# Side-chain swaps in a nanobody against a HicB family protein

The target is a HicB family protein from a Verrucomicrobiaceae bacterium.

Target sequence: MVMKTYILIIEGDAVSGYSAYFPDVLGCVTAGDSLDEIRRLAAEALALHLEGDTAPPARSLAEILADPEVASDLDGSELYVPVAYDAEQFAAA

Starting nanobody, numbered sequentially along the chain: QVQLVESGGGLVQVGGSLRLSCVVSGSIYNVYFMGWYRQAPGKRREMVADISNRGKTFYAGSVKGRFTISRDNAKKTSYLQMNNVKPEDTGVYYCRLTSYVTYWGQGTQVTVSS

The two are predicted to dock like this:
């Protein structure tokens, strides 16, 4: 079993809607009307995005916030959610 | 009914520039991400660039510093400015739009020649 935890960055609010992305999984994005919905959809999007591929390195929140390419775009209103990924879930099938 | 139409593809010389456009038609209320993917012959489709509705931009490492994504919300259009193109940029470029579901365009061919 190889578990990785990717940090999901969520932006937006209940009025404008939520959007989210994984700094460490480029192109894996999702959106939703509630935080509960976006967390579920993000986990599904992550699993589908990585299906059959080598899971990229997962950085901690501290490492991500230290990356100037990520940090320069943050305005302090974002939410950060750890999302676990079992890198062996498709190998066992 | 939502459709994504890419334009601007074609032949470009190594070191040259090309601008791709993706126009969204139909009624869509919340366009959270607009982006571009590409697929070269014999390779998997890969992310090239993405832009959020708050203006945050994301680039694949292979295009960072050379490509710029932007969006015009009034025209429901995203743009990919490709500068200093390389032979490895050759492929079919697909527009992608994320709302509650993901929409894809039909693709436009970009061919980089020397």
């Amino acid at each position: 079993m190889v578990m990785k935890t990717y940090i999901l960055i969520i932006e937006g609010d209940a009025v404008s809607g939520y959007s989210a992305y994984f700094p460490d999984v480029l192109g894996c994005v999702t959106a939703g009307d509630s935080l509960d919905e976006i967390r579920r959809l993000a986990a599904e999007a992550l699993a589908l995005h990585l299906e059959g591929d080598t899971a990229p390195p997962a950085r901690s929140l501290a490492e991500i916030l230290a990356d100037p390419e990520v940090a320069s775009d943050l305005d302090g209103s974002e939410l950060y959610v750890p999302v676990a990924y079992d890198a062996e879930q498709f190998a066992a099938a | 009914q939502v459709q994504l139409v890419e334009s601007g593809g074609g032949l470009v010389q190594v070191g040259g520039s090309l601008r791709l456009s993706c126009v969204v038609s139909g009624s869509i209320y919340n366009v959270y991400f607009m982006g571009w993917y590409r697929q070269a012959p014999g390779k998997r489709r890969e992310m090239v660039a993405d832009i959020s509705n708050r203006g945050k931009t994301f680039y694949a490492g292979s295009v960072k510093g050379r490509f710029t994504i932007s969006r015009d919300n009034a025209k429901k259009t995203s743009y990919l400015q490709m500068n200093n193109v390389k032979p490895e940029d050759t492929g079919v470029y697909y527009c992608r739009l994320t709302s509650y579901v993901t929409y894809w365009g039909q693709g436009t061919q970009v061919t980089v020649s020397s």

Every structure, gain, loss and neutral effect described here is a computational estimate, not a measurement.

## F58V

Binder F58, in CDR2, rests against target Y21. Against the target, the F58V mutant is predicted to perform far worse than its parent, the starting design, and is dropped. No reliable binding mode emerges, though a short, β-branched valine may simply reach Y21 poorly.

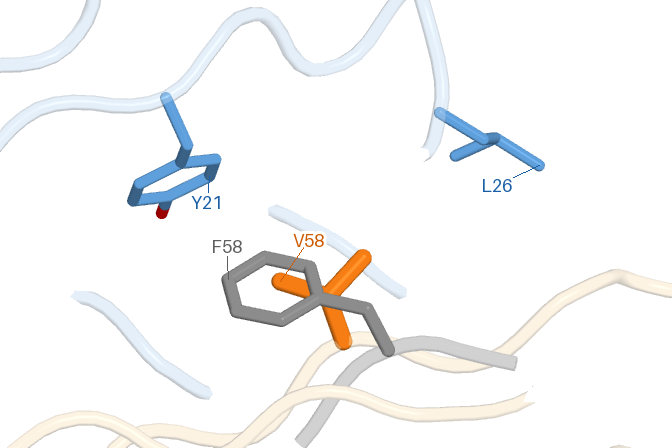
F58V beside target Y21 and L26, with the old side chain gray, the new one orange and target residues blue. These views use one predicted model apiece and draw its polar contacts as dashes; some don't hold up in repeat predictions, and the text doesn't count them.

## R96K and Y100F

In CDR3, R96 hydrogen-bonds to the backbone of target G27, while Y100 contacts target G32 and hydrogen-bonds to D33. With R96K and Y100F, the modelled interaction is essentially undisturbed, and the parent stays. Lysine preserves the backbone bond, and phenylalanine lies against target A31, G32 and D33, so the tyrosine hydroxyl appears dispensable here.

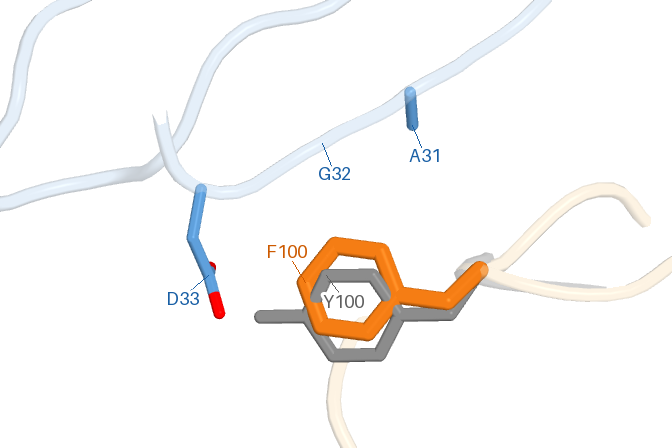
Y100F beside target A31, G32 and D33.

## F33W

F33, in CDR1, touches target strand residues S19 and V29. Predicted binding strength for F33W is far higher than for the parent, which this mutant replaces. Tryptophan also reaches target Y21 and T30 and hydrogen-bonds to the T30 backbone, although neighboring binder Y32 loses contacts. The indole probably suits these strands by combining a broad face with an NH donor.

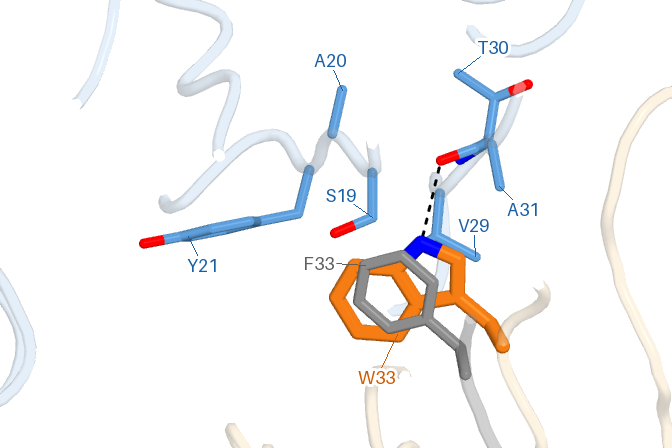
F33W among target S19, Y21, V29 and T30.

## Y100R

Binder Y100 now contacts target G32, E37 and L41 and hydrogen-bonds to D33. The charge-adding swap Y100R greatly weakens predicted binding and is set aside. Arginine forms salt bridges with target D33 and E37 but loses the ring's packing, and binder W33 loosens against target T30. Ion pairs, which compete with water, may not repay those losses.

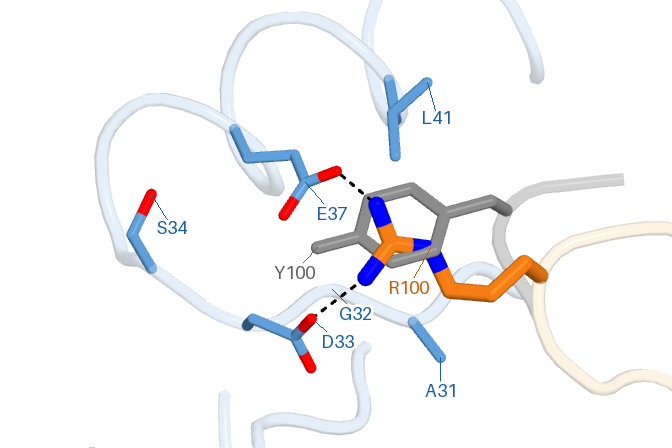
Y100R near target D33, E37 and L41.

## F58L and Y59F

In CDR2, F58 leans on target Y21, and Y59 grazes target L26. The F58L/Y59F mutant is predicted to perform better against the target and becomes the parent. Leucine keeps the Y21 contact, so an aromatic ring seems unnecessary. Binder M47 regains contact with target G27 while binder K56 loses salt bridges to target E11 and E78, leaving the gain without a clear explanation.

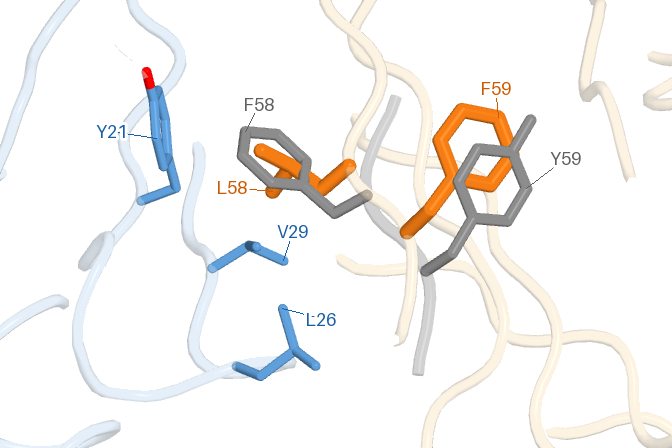
F58L and Y59F near target Y21, L26 and V29.

## Y32N, N53H, R54L and Y100R

Y32 in CDR1 and N53 in CDR2 only brush target A31 and S19, respectively. Binder R54 contacts target E11 and G12, and binder Y100 meets the target helix at E37 and L41. Due to the four swaps, the modelled interaction is reinforced, and all are carried forward.

Histidine hydrogen-bonds to the backbone of target S16, leucine retains target E11, and arginine pairs with target D33 and E37, while asparagine stays peripheral. No swap can be credited from this mutant alone. Since Y100R by itself was unfavorable, it may be a passenger.

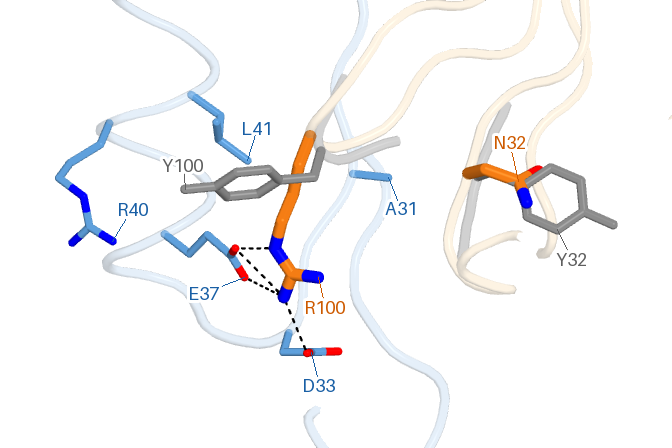
Y100R and Y32N near target A31, D33, E37 and L41.

## L58F and F59Q

Binder L58 sits against target Y21, with binder F59 at the edge of target L26. Computed binding strength for L58F/F59Q seems lower than for the parent, which is retained. Both positions keep their partners, but binder W33 loses target A20. The restored ring or the polar glutamine may disturb the tryptophan's seating.

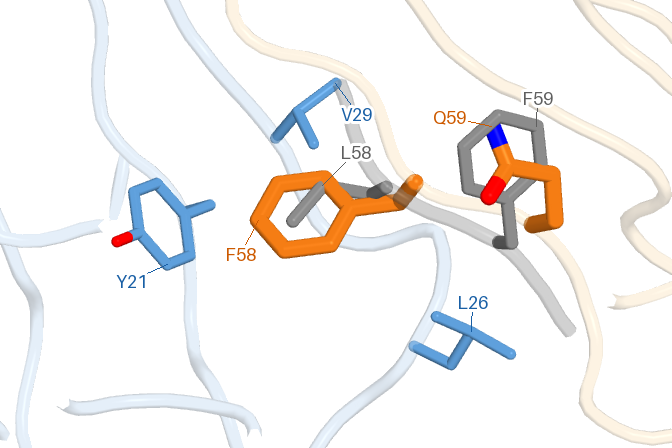
L58F and F59Q near target Y21, L26 and V29.

## R100M

Binder R100 forms salt bridges with target D33 and E37. The charge-removing swap R100M leaves predicted binding about as it is, and arginine stays. Methionine lies along target E37 and L41, suggesting that packing against this helix can stand in for the ion pairs.

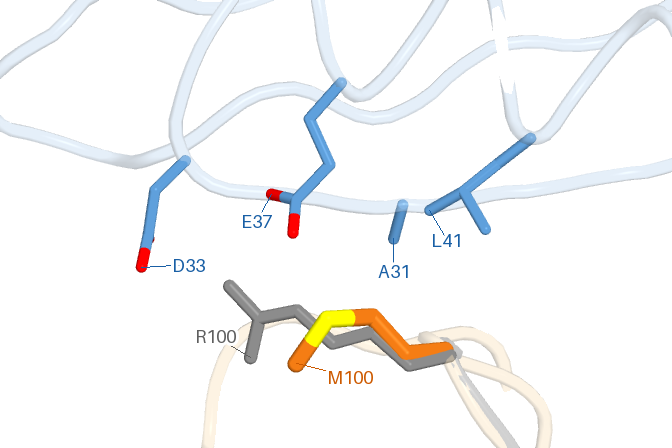
R100M beside target D33, E37 and L41.

## W33F, S52D, L54R and F59Y

Binder W33 spans two target strands and binder L54 touches target E11, while S52 and F59 in CDR2 skim target S19 and L26. Against the target, the quadruple mutant is expected to perform far worse than the parent and is discarded. It cannot be placed with confidence. Losing the indole is a plausible cause, as is bringing aspartate near an acidic surface.

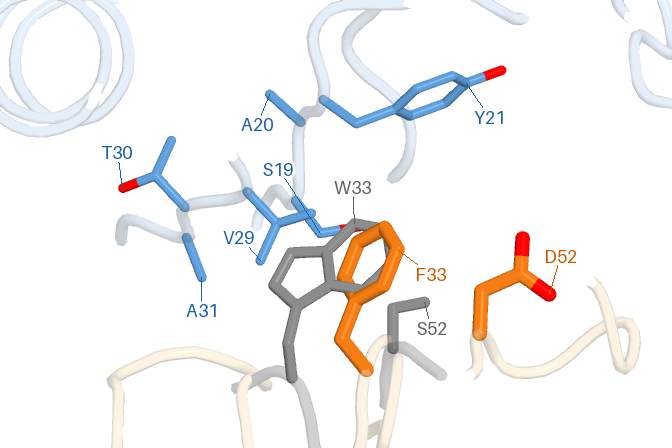
W33F and S52D with target S19, Y21, V29 and T30.

## L54M, K56L, T98K and S99D

Binder L54 and K56 both contact target E11, and the lysine also bonds to target Y21 and D73. In CDR3, T98 rests on target V29, and S99 grazes target T30 and A31. Due to these swaps, the modelled interaction is severely undermined, so none is kept.

Methionine adds target G12, but leucine retains only packing with Y21, the new lysine scarcely reaches V29, and aspartate stays marginal. The lost polar bonds of K56 and the lost fit of T98 may both contribute.

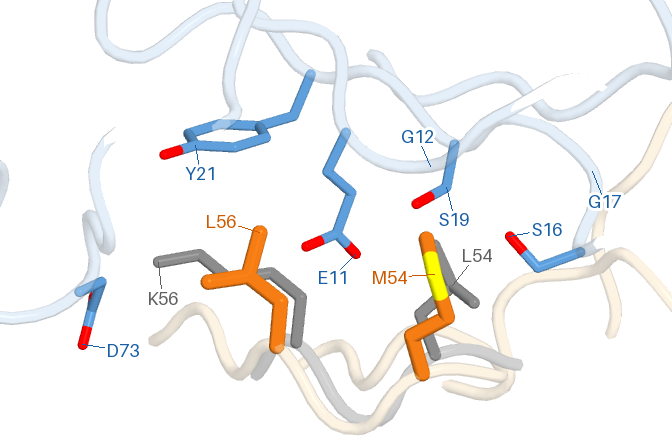
L54M and K56L near target E11, G12, Y21 and D73.

## H53G

Binder H53 hydrogen-bonds to the backbone of target loop residue S16. Predicted binding strength for H53G is lower than for the parent, so histidine remains. Glycine makes no lasting contact, and binder V31 loses target G32. The histidine probably helps anchor this edge of the interface.

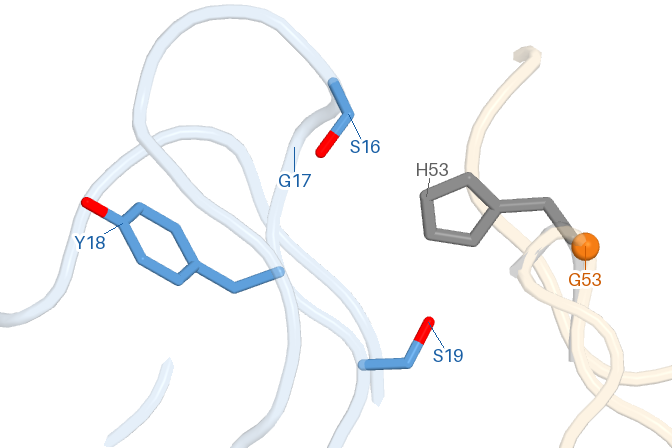
H53G beside target S16, G17, Y18 and S19.

## D50E, S52L, H53R and F59Y

Of these CDR2 residues, H53 bonds to target S16, while the others lightly touch target G27 and V29 (D50), S19 (S52) and L26 (F59). These four enlarging swaps greatly weaken predicted binding and are rejected. Glutamate and leucine gain packing, but arginine loses the S16 bond. In CDR1, Y29 releases target D33 and V31 releases target G17, perhaps because the added bulk shifts the binder.

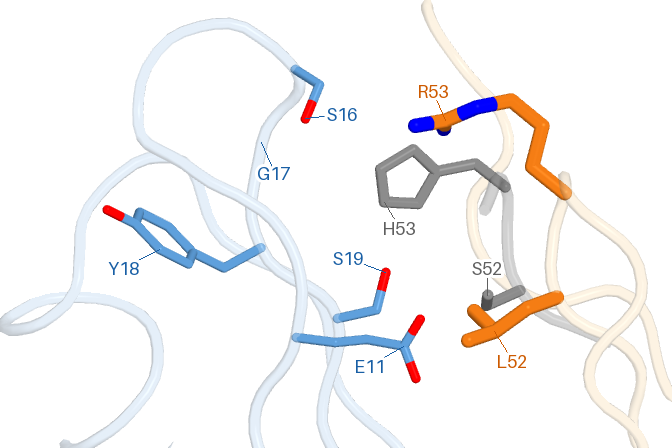
H53R and S52L near target E11, S16 and S19.

## W33F

Binder W33 covers target S19, A20, Y21, V29 and T30. Against the target, the W33F mutant is predicted to perform far worse than the parent, and tryptophan stays. Phenylalanine keeps all but T30, where both packing and the backbone hydrogen bond vanish, and nearby CDR1 contacts rearrange. This single reversal supports the inference that the indole's reach and NH group matter.

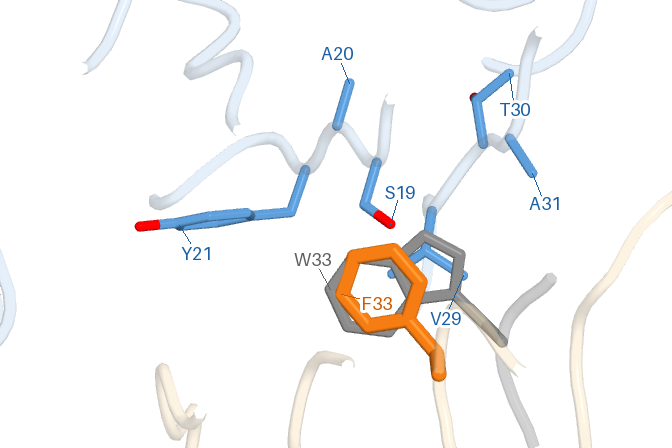
W33F among target S19, A20, Y21, V29 and T30.

## H53I and R100S

Binder H53 engages target S16, and binder R100 engages target D33 and E37. Due to H53I and R100S, the computed interaction is undermined, and the parent stands. Both replacements make only glancing contact, and binder V31 loses its packing. The missing polar anchors are a likely cause, though their shares cannot be separated.

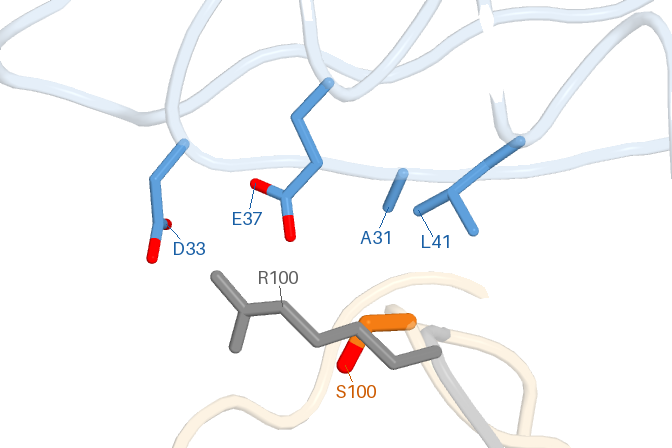
R100S near target A31, D33, E37 and L41.

## H53N

This swap returns binder H53, the partner of target S16, to its starting identity. Modelled binding strength for H53N seems lower than for the parent, which is kept. Asparagine bonds to target S19 instead, while binder Y29 and V31 lose target D33 and G32, respectively. Where the hydrogen bond lands apparently matters more than merely having one.

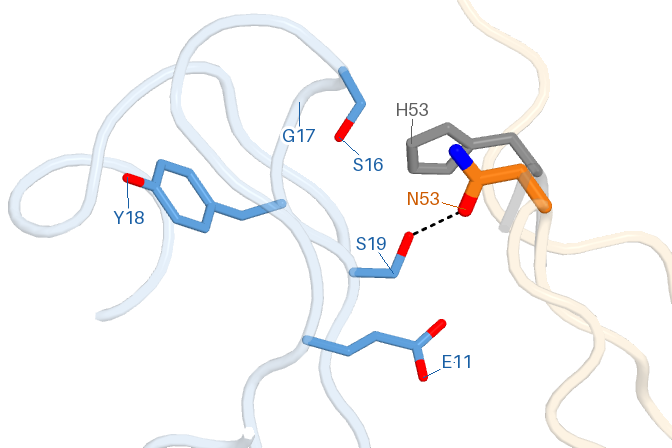
H53N beside target S16 and S19.

## S99H

Binder S99 sits at the fringe of target T30 and A31. The CDR3 swap S99H leaves predicted binding much as it is and is not adopted. Histidine gains a hydrogen bond to the A31 backbone, which may only replace one previously made with water.

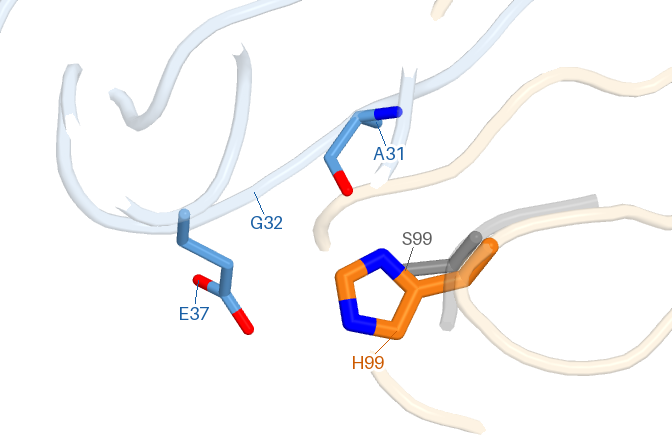
S99H near target A31, G32 and E37.

## V31L, D50S, S52N and L58I

Binder V31 nestles against target G17, A31 and G32, and binder L58 against target Y21; binder D50 and S52 are marginal. This mutant is predicted to perform far worse against the target than the parent and is dropped.

Leucine trades target A31 for D33, serine has no steady partner, asparagine bonds to target S19, and isoleucine keeps Y21. These contacts do not explain so large a loss, although isoleucine is β-branched like the earlier valine at position 58.

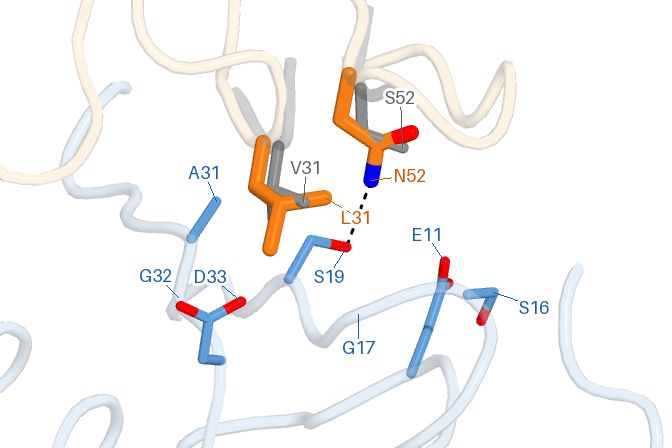
V31L and S52N near target G17, S19, A31, G32 and D33.

## V31I and R100K

Binder V31 fits against target G17, A31 and G32, while binder R100 pairs with target D33 and E37. Due to V31I and R100K, the predicted interaction is undermined, and neither is retained. Lysine preserves both salt bridges, but isoleucine loses steady contact and binder Y29 and W33 also lose packing. This points tentatively to a poorer CDR1 fit.

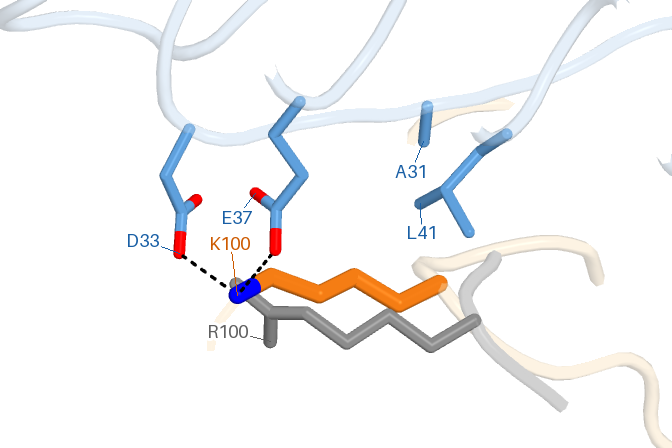
R100K beside target D33, E37 and L41.

## S52N and R100G

Binder S52 brushes target S19, and binder R100 reaches target D33 and E37. Computed binding strength for S52N/R100G is lower than for the parent, which again stays. Asparagine gains a hydrogen bond to target E11, but glycine forfeits the salt bridges and binder Y29 leaves D33. Unlike methionine, glycine has no side chain to pack in compensation, which may explain the decline.

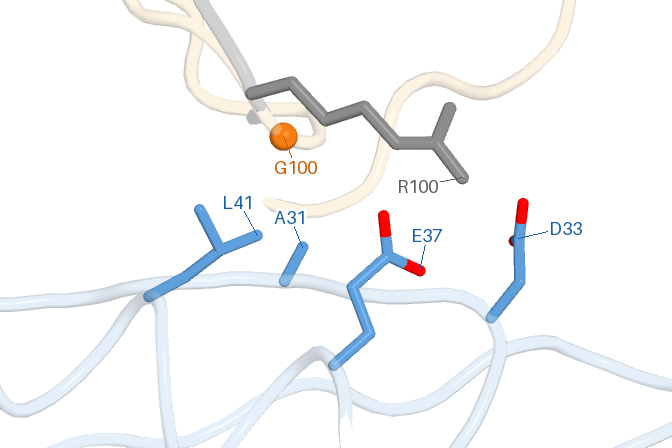
R100G near target A31, D33, E37 and L41.

## What this target wants from a binder

The best design carries Y32N, F33W, N53H, R54L, F58L, Y59F and Y100R, and is predicted to bind far better than the start, with a confidently modelled interface.

Final sequence: QVQLVESGGGLVQVGGSLRLSCVVSGSIYNVNWMGWYRQAPGKRREMVADISHLGKTLFAGSVKGRFTISRDNAKKTSYLQMNNVKPEDTGVYYCRLTSRVTYWGQGTQVTVSS

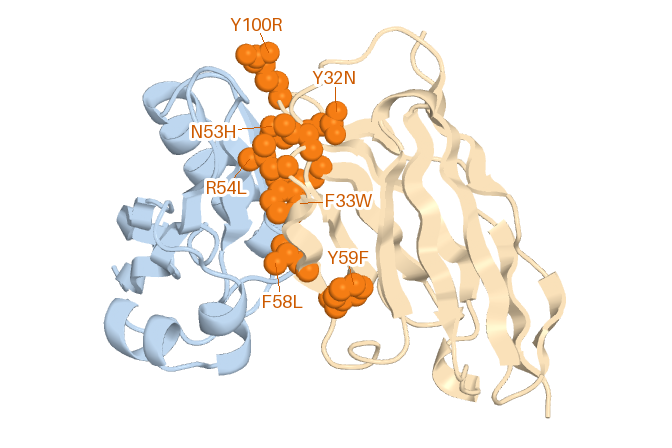
The final complex, with the target pale blue, the binder pale orange and side chains that differ from the start as orange spheres.

The predictions most clearly favor two side chains that bond to the target's backbone: tryptophan at binder position 33, spanning the strands and reaching target T30, and histidine at 53, reaching target S16. At binder position 58, leucine suits target Y21, at least alongside F59. Position 100 appears to need a substantial side chain more than a charge, since methionine matches arginine and tyrosine beats it in their one direct comparison.

Mutants with several swaps suggest, less firmly, keeping compact V31 and T98 and a positive K56 facing target Y21 and D73. The untested framework adds contacts from Y37 and M47 to the target loop at L26 and G27, and salt bridges from R44 and K64 to target D53 and E69.

The predictions discourage phenylalanine at 33, glycine or asparagine at 53, valine at 58 and, more tentatively, very small residues at 100. They also give little reward to an extra hydrogen bond or salt bridge that comes at the expense of existing packing.